# Changing a nanobody against an OmpL47-type beta-barrel domain

Target sequence: MSVTESGAHTFAYRATDRAGNTSPVATLRFTVVSPEDDTTLPQVAAALTGTQDWAWNYVGSATVTLTASDVGSGLDKVEYSLDGQPFAVYTKPLKVDQPGAHVLSYRATDKAGNMVVGTAPFMIVEPAAE

Starting nanobody: QVQLQESGGGTVQPGGSLKLSCSAAPEPGIRIIAYGWFRQAPGQEREFVAGIRVSDDRTYYADSVKGRFTISRDNAMNAVYLQMNSVKAEDTAVYYCAAQATYYHGGEDYKTTYWGQGTQVTVSS

Backbone model:
């Protein structure tokens, strides 16, 4: 679907992976502007999923999903950095399974060059011995 | 997406009390199922302090704070609180509000944790 009229718009969406898993329906509000005029920051959020214990540690692994949108000129890219590594382009959910403390850094850039950043700390613990 | 905002941090003397607050703003379709408070001191990893399950208000505490801290919430306000009593120097940290939320889609429940920006608590004489 292409939306080219200037002004505020609302779009509902969800994603399905190749295994048939689907995300929840999300509502996106957006405004169409030309790239030269866009001063509105994009939006980005990180969701971490996985089995957690009573202290909210992830047991075994955690999966990182980034969602991003831009009401202005549209998204250019979404990127992440795990534990201070160089930023990489986000294309699909990440599975993190190394035990210990982690920090995910993430950012979204729109086509006008506006950028927003965020961080998500989390802890992975090994499963209990059987 | 759940937006969380902490407040109530500040400086308190050892043995004193302080109450932290957090307001939550979940987007439509996202249901919060638990709240938590975590803390991180300089040079330390972020650690669990207290949690409360929304369905039945069951509470959980790290051993280091049991008997001194109380987590509670206000369902109508989408708010969670941490009452800190008998504070010690070791309680000095940035305190983070957190929420676990679910969404249901395609017959599956997905669970995600959202974090606030943190509020500083300093215990000093």

The target was an OmpL47-type beta-barrel domain-containing protein from Actinomycetes. Every structure and binding outcome here came from computation, not experiment. Numbering runs sequentially along each chain, without an antibody scheme.

The starting site centred on a target loop carrying Gln52, Trp54 and Ala55, and on the adjoining strand residue Trp56. The nanobody's framework Phe38 and CDR3 residues Ala98, Gln100 and Thr113 surrounded Trp56, with Gln100 also hydrogen-bonding to Gln52. Its Phe48 and Tyr60 lay against Trp54, while Glu45, Arg46 and Thr112 met target Ala101, Pro121 and Ala47, respectively.

Each step changed the working design, meaning the best nanobody so far, and was compared with it.

## Step 1: p.Gly36Asn

Seemingly, this variant's predicted affinity was far lower than the starting design's. Gly36, in CDR1, had only grazed target Trp56, and with asparagine no reliable binding arrangement emerged. Glycine may have left room that a polar side chain would crowd.

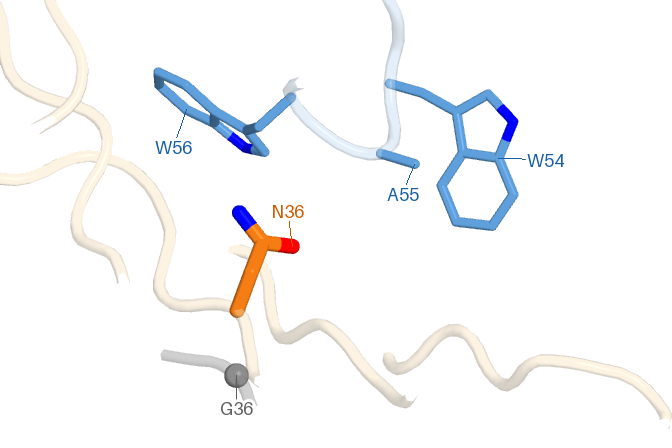
Binder p.Gly36Asn near target Trp54, Ala55 and Trp56, with the old side chain gray, the new one orange and target residues blue. The close-ups each come from a single predicted structure, whose polar contacts are dashed; the text counts only contacts that most of the models share.

## Step 2: p.Lys111Arg

Following p.Lys111Arg, the nanobody was predicted to bind more weakly. This CDR3 lysine had lightly touched target Leu48, Thr49, Gly50 and Gln52, and the variant could not be placed confidently. Arginine kept the charge, so its broader tip may have been the difficulty.

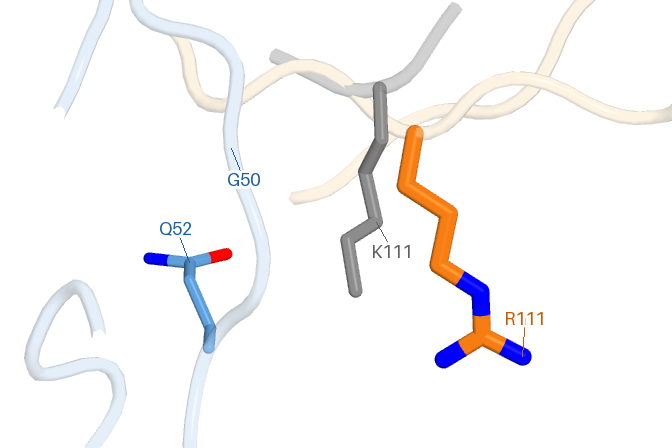
Binder p.Lys111Arg beside target Gly50 and Gln52.

## Step 3: p.Ala99Gly

The replacement p.Ala99Gly was likely a setback for predicted binding. Ala99 in CDR3 had brushed target Trp56, and the glycine variant's position was uncertain. So faint a contact explained little, though glycine could have loosened the base of the loop.

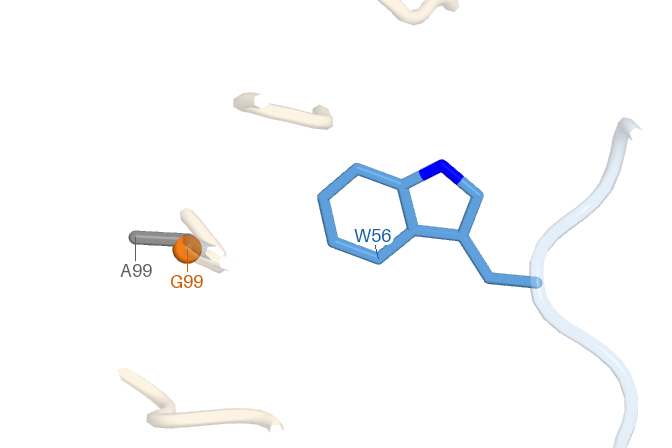
Binder p.Ala99Gly near target Trp56.

## Step 4: p.His105Tyr

With p.His105Tyr engineered in, the target was predicted to find the nanobody a far tighter partner. His105 in CDR3 had made no lasting contact, whereas tyrosine packed against target Thr67 and Ala68 and hydrogen-bonded to the Ala68 backbone. Binder Tyr103 and Tyr110 also gained packing on Thr67, and Tyr103 a hydrogen bond to it.

The larger ring apparently helped settle CDR3 along this strand, whose small side chains could accommodate flat aromatic groups. This variant became the working design.

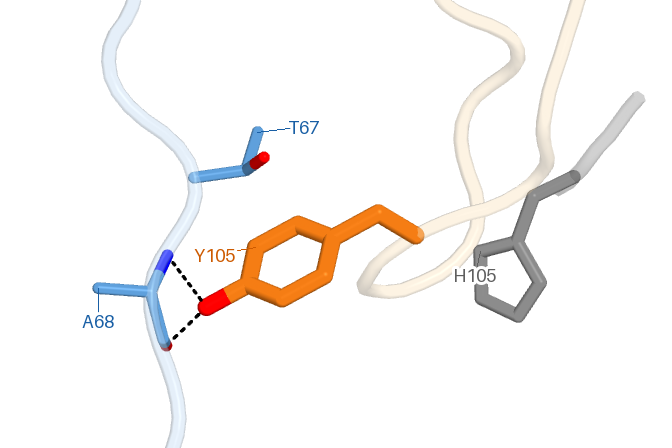
Binder p.His105Tyr beside target Thr67 and Ala68.

## Step 5: p.Ala98Leu/p.Tyr105Leu/p.Thr112Val

Computed affinity for this CDR3 variant appeared far lower than the working design's, and no dependable complex was modelled. Ala98 had packed against target Trp56, Tyr105 had engaged Thr67 and Ala68, and Thr112 had hydrogen-bonded to the Ala46 backbone. Added bulk at 98, the missing ring at 105 or the missing hydroxyl at 112 could each have contributed.

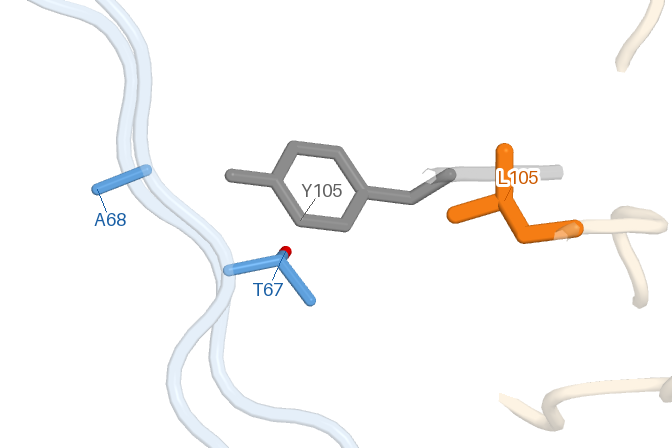
Binder p.Tyr105Leu beside target Thr67 and Ala68.

## Step 6: p.Tyr105Pro

After p.Tyr105Pro, predicted binding was much weaker. Tyrosine's packing and hydrogen bond along target Thr67 and Ala68 gave way to an uncertain placement. Proline both removed the aromatic ring and restricted the backbone, probably disrupting the loop's fit.

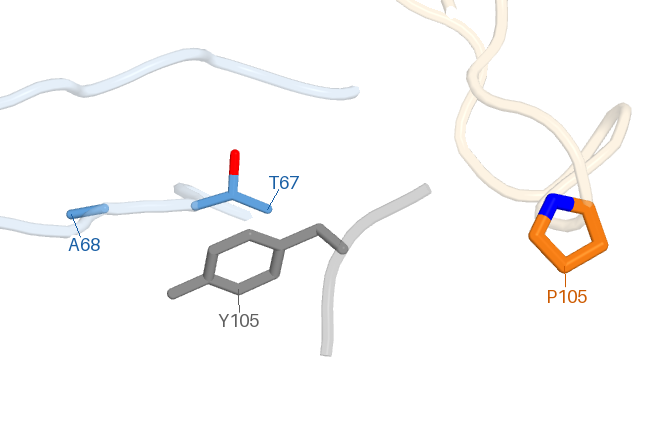
Binder p.Tyr105Pro beside target Thr67 and Ala68.

## Step 7: p.Ala34Phe

The model marked p.Ala34Phe as a large setback. Ala34 in CDR1 had sat just within reach of target Trp56, and the variant found no convincing fit. A phenyl ring may have been too bulky for that space.

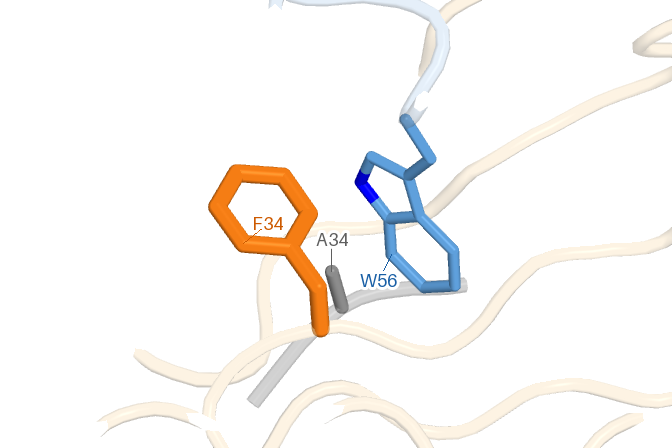
Binder p.Ala34Phe near target Trp56.

## Step 8: p.Tyr35Ser/p.Gln100Tyr/p.Tyr105Leu

These replacements made the nanobody a far looser predicted partner, with no trustworthy orientation. Tyr35 in CDR1 had skimmed target Trp56, Gln100 had packed against it and hydrogen-bonded to Gln52, and Tyr105 had held Thr67 and Ala68. Losing the amide at 100 or either ring might have mattered. Leu105 recurred from step 5 but was never tested alone.

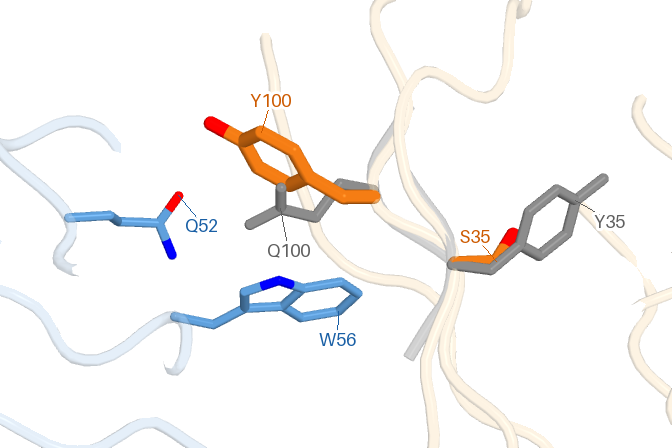
Binder p.Gln100Tyr and p.Tyr35Ser near target Gln52 and Trp56.

## Step 9: p.Tyr110Leu

This variant's predicted affinity seemed about the same as the working design's. Tyr110 in CDR3 had packed against target Ala47, Thr65 and Thr67, whereas leucine reached only Ala47. Binder Tyr105 also lost its packing on Ala68. Those contacts were apparently dispensable here, but with no clear gain, Tyr110 stayed.

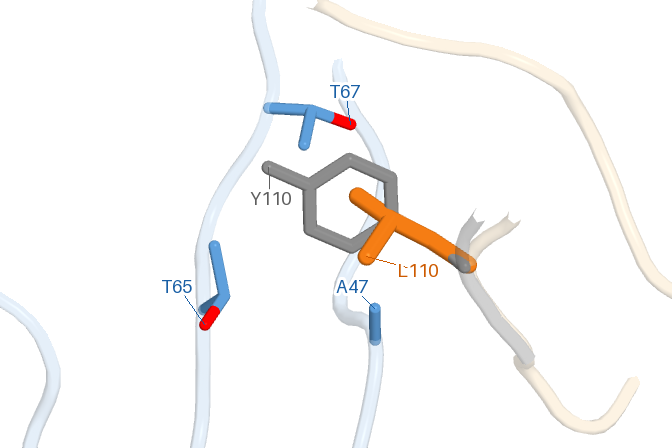
Binder p.Tyr110Leu beside target Ala47, Thr65 and Thr67.

## Step 10: p.Ala34Ser/p.Arg58Lys/p.Tyr105Phe

Following these replacements, the nanobody was predicted to bind more strongly. Ser34 grazed target Trp56 as alanine had, and neither arginine nor lysine at CDR2 position 58 made steady contact. Phe105 gave up the hydrogen bond to the Ala68 backbone but extended its packing from Thr67 and Ala68 to Ser69.

This suggested that the ring mattered more than its hydroxyl, although no replacement could be credited individually. All three entered the working design.

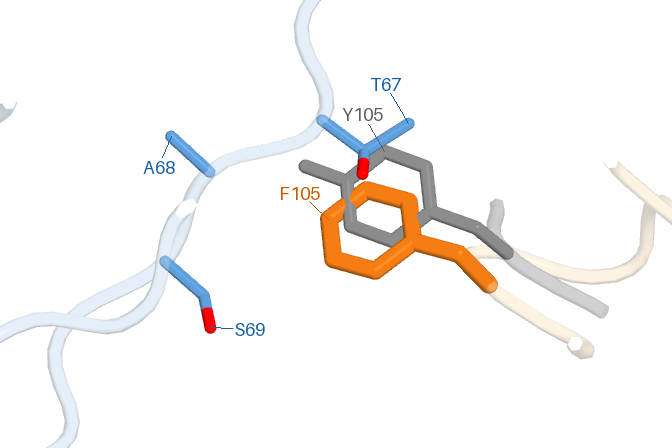
Binder p.Tyr105Phe beside target Thr67, Ala68 and Ser69.

## Step 11: p.Gly36Leu

The replacement p.Gly36Leu was likely a major setback for computed binding. Glycine had only just touched target Trp56, and the leucine variant could not be positioned reliably. Since polar asparagine had also fared badly, size seemed a better explanation than polarity.

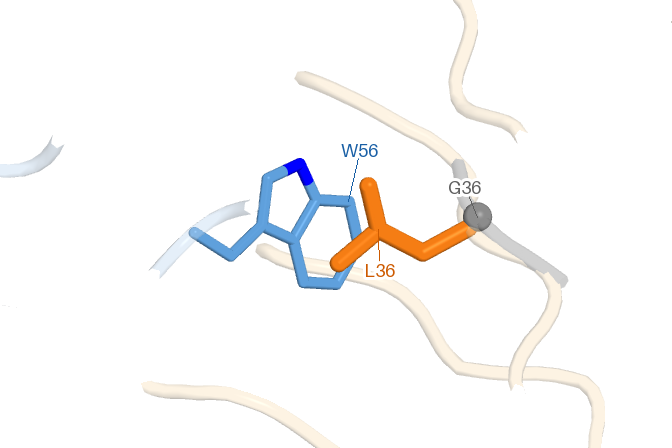
Binder p.Gly36Leu near target Trp56.

## Step 12: p.Phe105Pro

Carrying p.Phe105Pro, the nanobody was expected to be a much looser partner. Phenylalanine had lain across target Thr67, Ala68 and Ser69, while proline left the complex poorly defined. As in step 6, lost aromatic surface or a constrained loop was the probable cause.

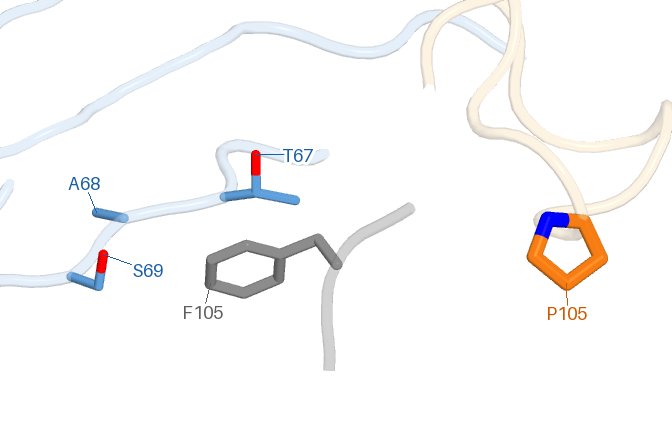
Binder p.Phe105Pro beside target Thr67, Ala68 and Ser69.

## Step 13: p.Tyr104Arg/p.Phe105Tyr/p.Tyr110Leu

Predicted affinity appeared lower than the working design's. Neither residue at CDR3 position 104 made lasting target contact. Tyr105 restored the hydrogen bond to the target's Ala68 backbone but packed only against Thr67. Leu110 kept Ala47 while losing Thr65 and Thr67, and binder Tyr103 lost its packing on Ala45.

Thinner packing across the strands may have accumulated into a penalty, though p.Tyr110Leu alone had been tolerated earlier and an indirect effect of Arg104 remained possible.

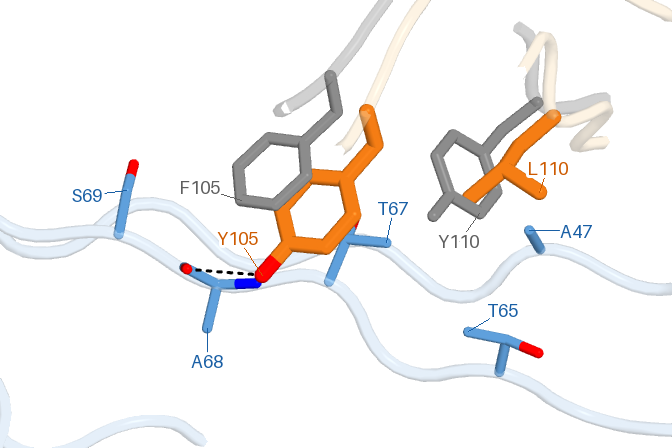
Binder p.Phe105Tyr and p.Tyr110Leu beside target Ala47, Thr65, Thr67, Ala68 and Ser69.

## Step 14: p.Tyr60Leu

After p.Tyr60Leu, modelled binding was far weaker. Tyr60 in CDR2 had rested against target Trp54, and the variant had no credible placement. Leucine, though hydrophobic, probably could not replace a flat ring against the tryptophan.

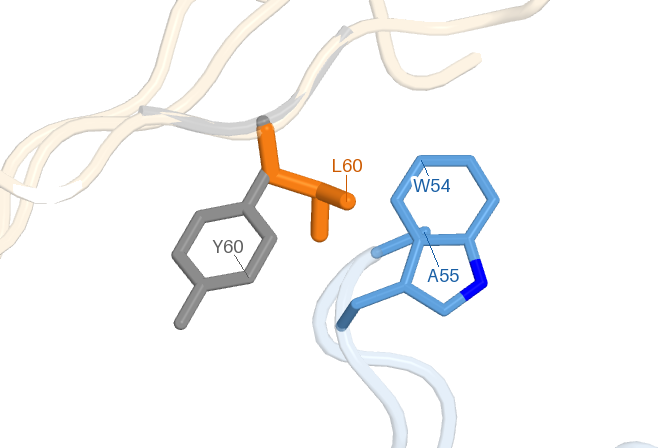
Binder p.Tyr60Leu beside target Trp54 and Ala55.

## Step 15: p.Tyr103Trp

The prediction made p.Tyr103Trp a setback. Tryptophan kept this CDR3 position's packing against target Ala45 and Thr67 but lost the hydrogen bond to Thr67. Binder Phe105 also lost its packing on Ala68 and Ser69, suggesting that the larger ring shifted the loop.

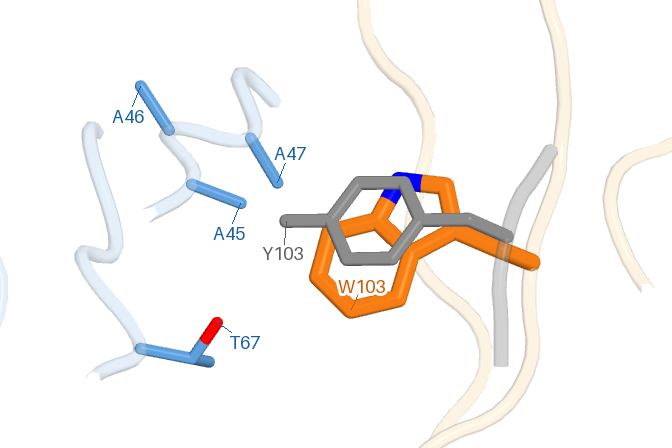
Binder p.Tyr103Trp beside target Ala45, Ala46, Ala47 and Thr67.

## The final design

The best design came from step 10 and differed from the start by p.Ala34Ser/p.Arg58Lys/p.His105Phe. It was predicted to bind far better than the starting nanobody, with a confidently modelled interface.

Final sequence: QVQLQESGGGTVQPGGSLKLSCSAAPEPGIRIISYGWFRQAPGQEREFVAGIRVSDDKTYYADSVKGRFTISRDNAMNAVYLQMNSVKAEDTAVYYCAAQATYYFGGEDYKTTYWGQGTQVTVSS

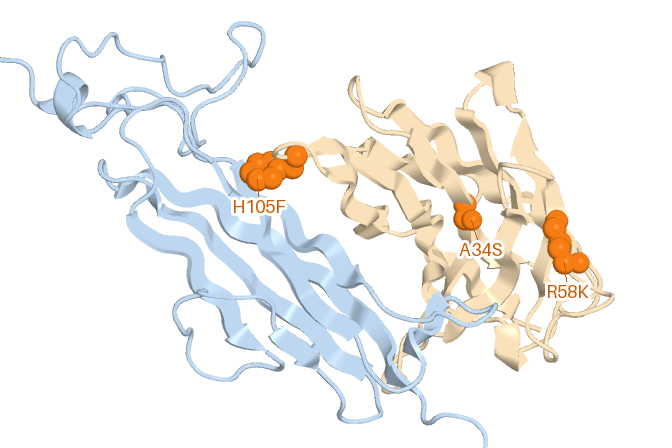
The whole final complex, with the target pale blue, the binder pale orange and side chains differing from the start as orange spheres.

## What this target wants from a binder

Around the target's tryptophans, the predictions favored keeping the original fit: binder Phe48 and aromatic Tyr60 against Trp54, and Phe38, Ala98, Gln100 and Thr113 around Trp56. Nearby, they favored glycine at 36, a small residue at 34 and alanine over glycine at 99.

Along the target's strands, they favored phenylalanine or tyrosine at binder position 105, over Thr67 and Ala68, and Tyr103 for both packing and hydrogen bonding to Thr67. Position 110 tolerated leucine as a lone change. Binder Lys111 added hydrogen bonds to target Gln52 and, backbone to backbone, Leu48, while Gln100 bonded to Gln52 and Thr112 to the Ala46 backbone. Framework Glu45 and Trp115 packed against target Ala101 and Pro121, respectively, but were never varied.

The predictions disfavored bulk at 34 or 36, leucine at 60, tryptophan at 103, proline at 105 and arginine at 111.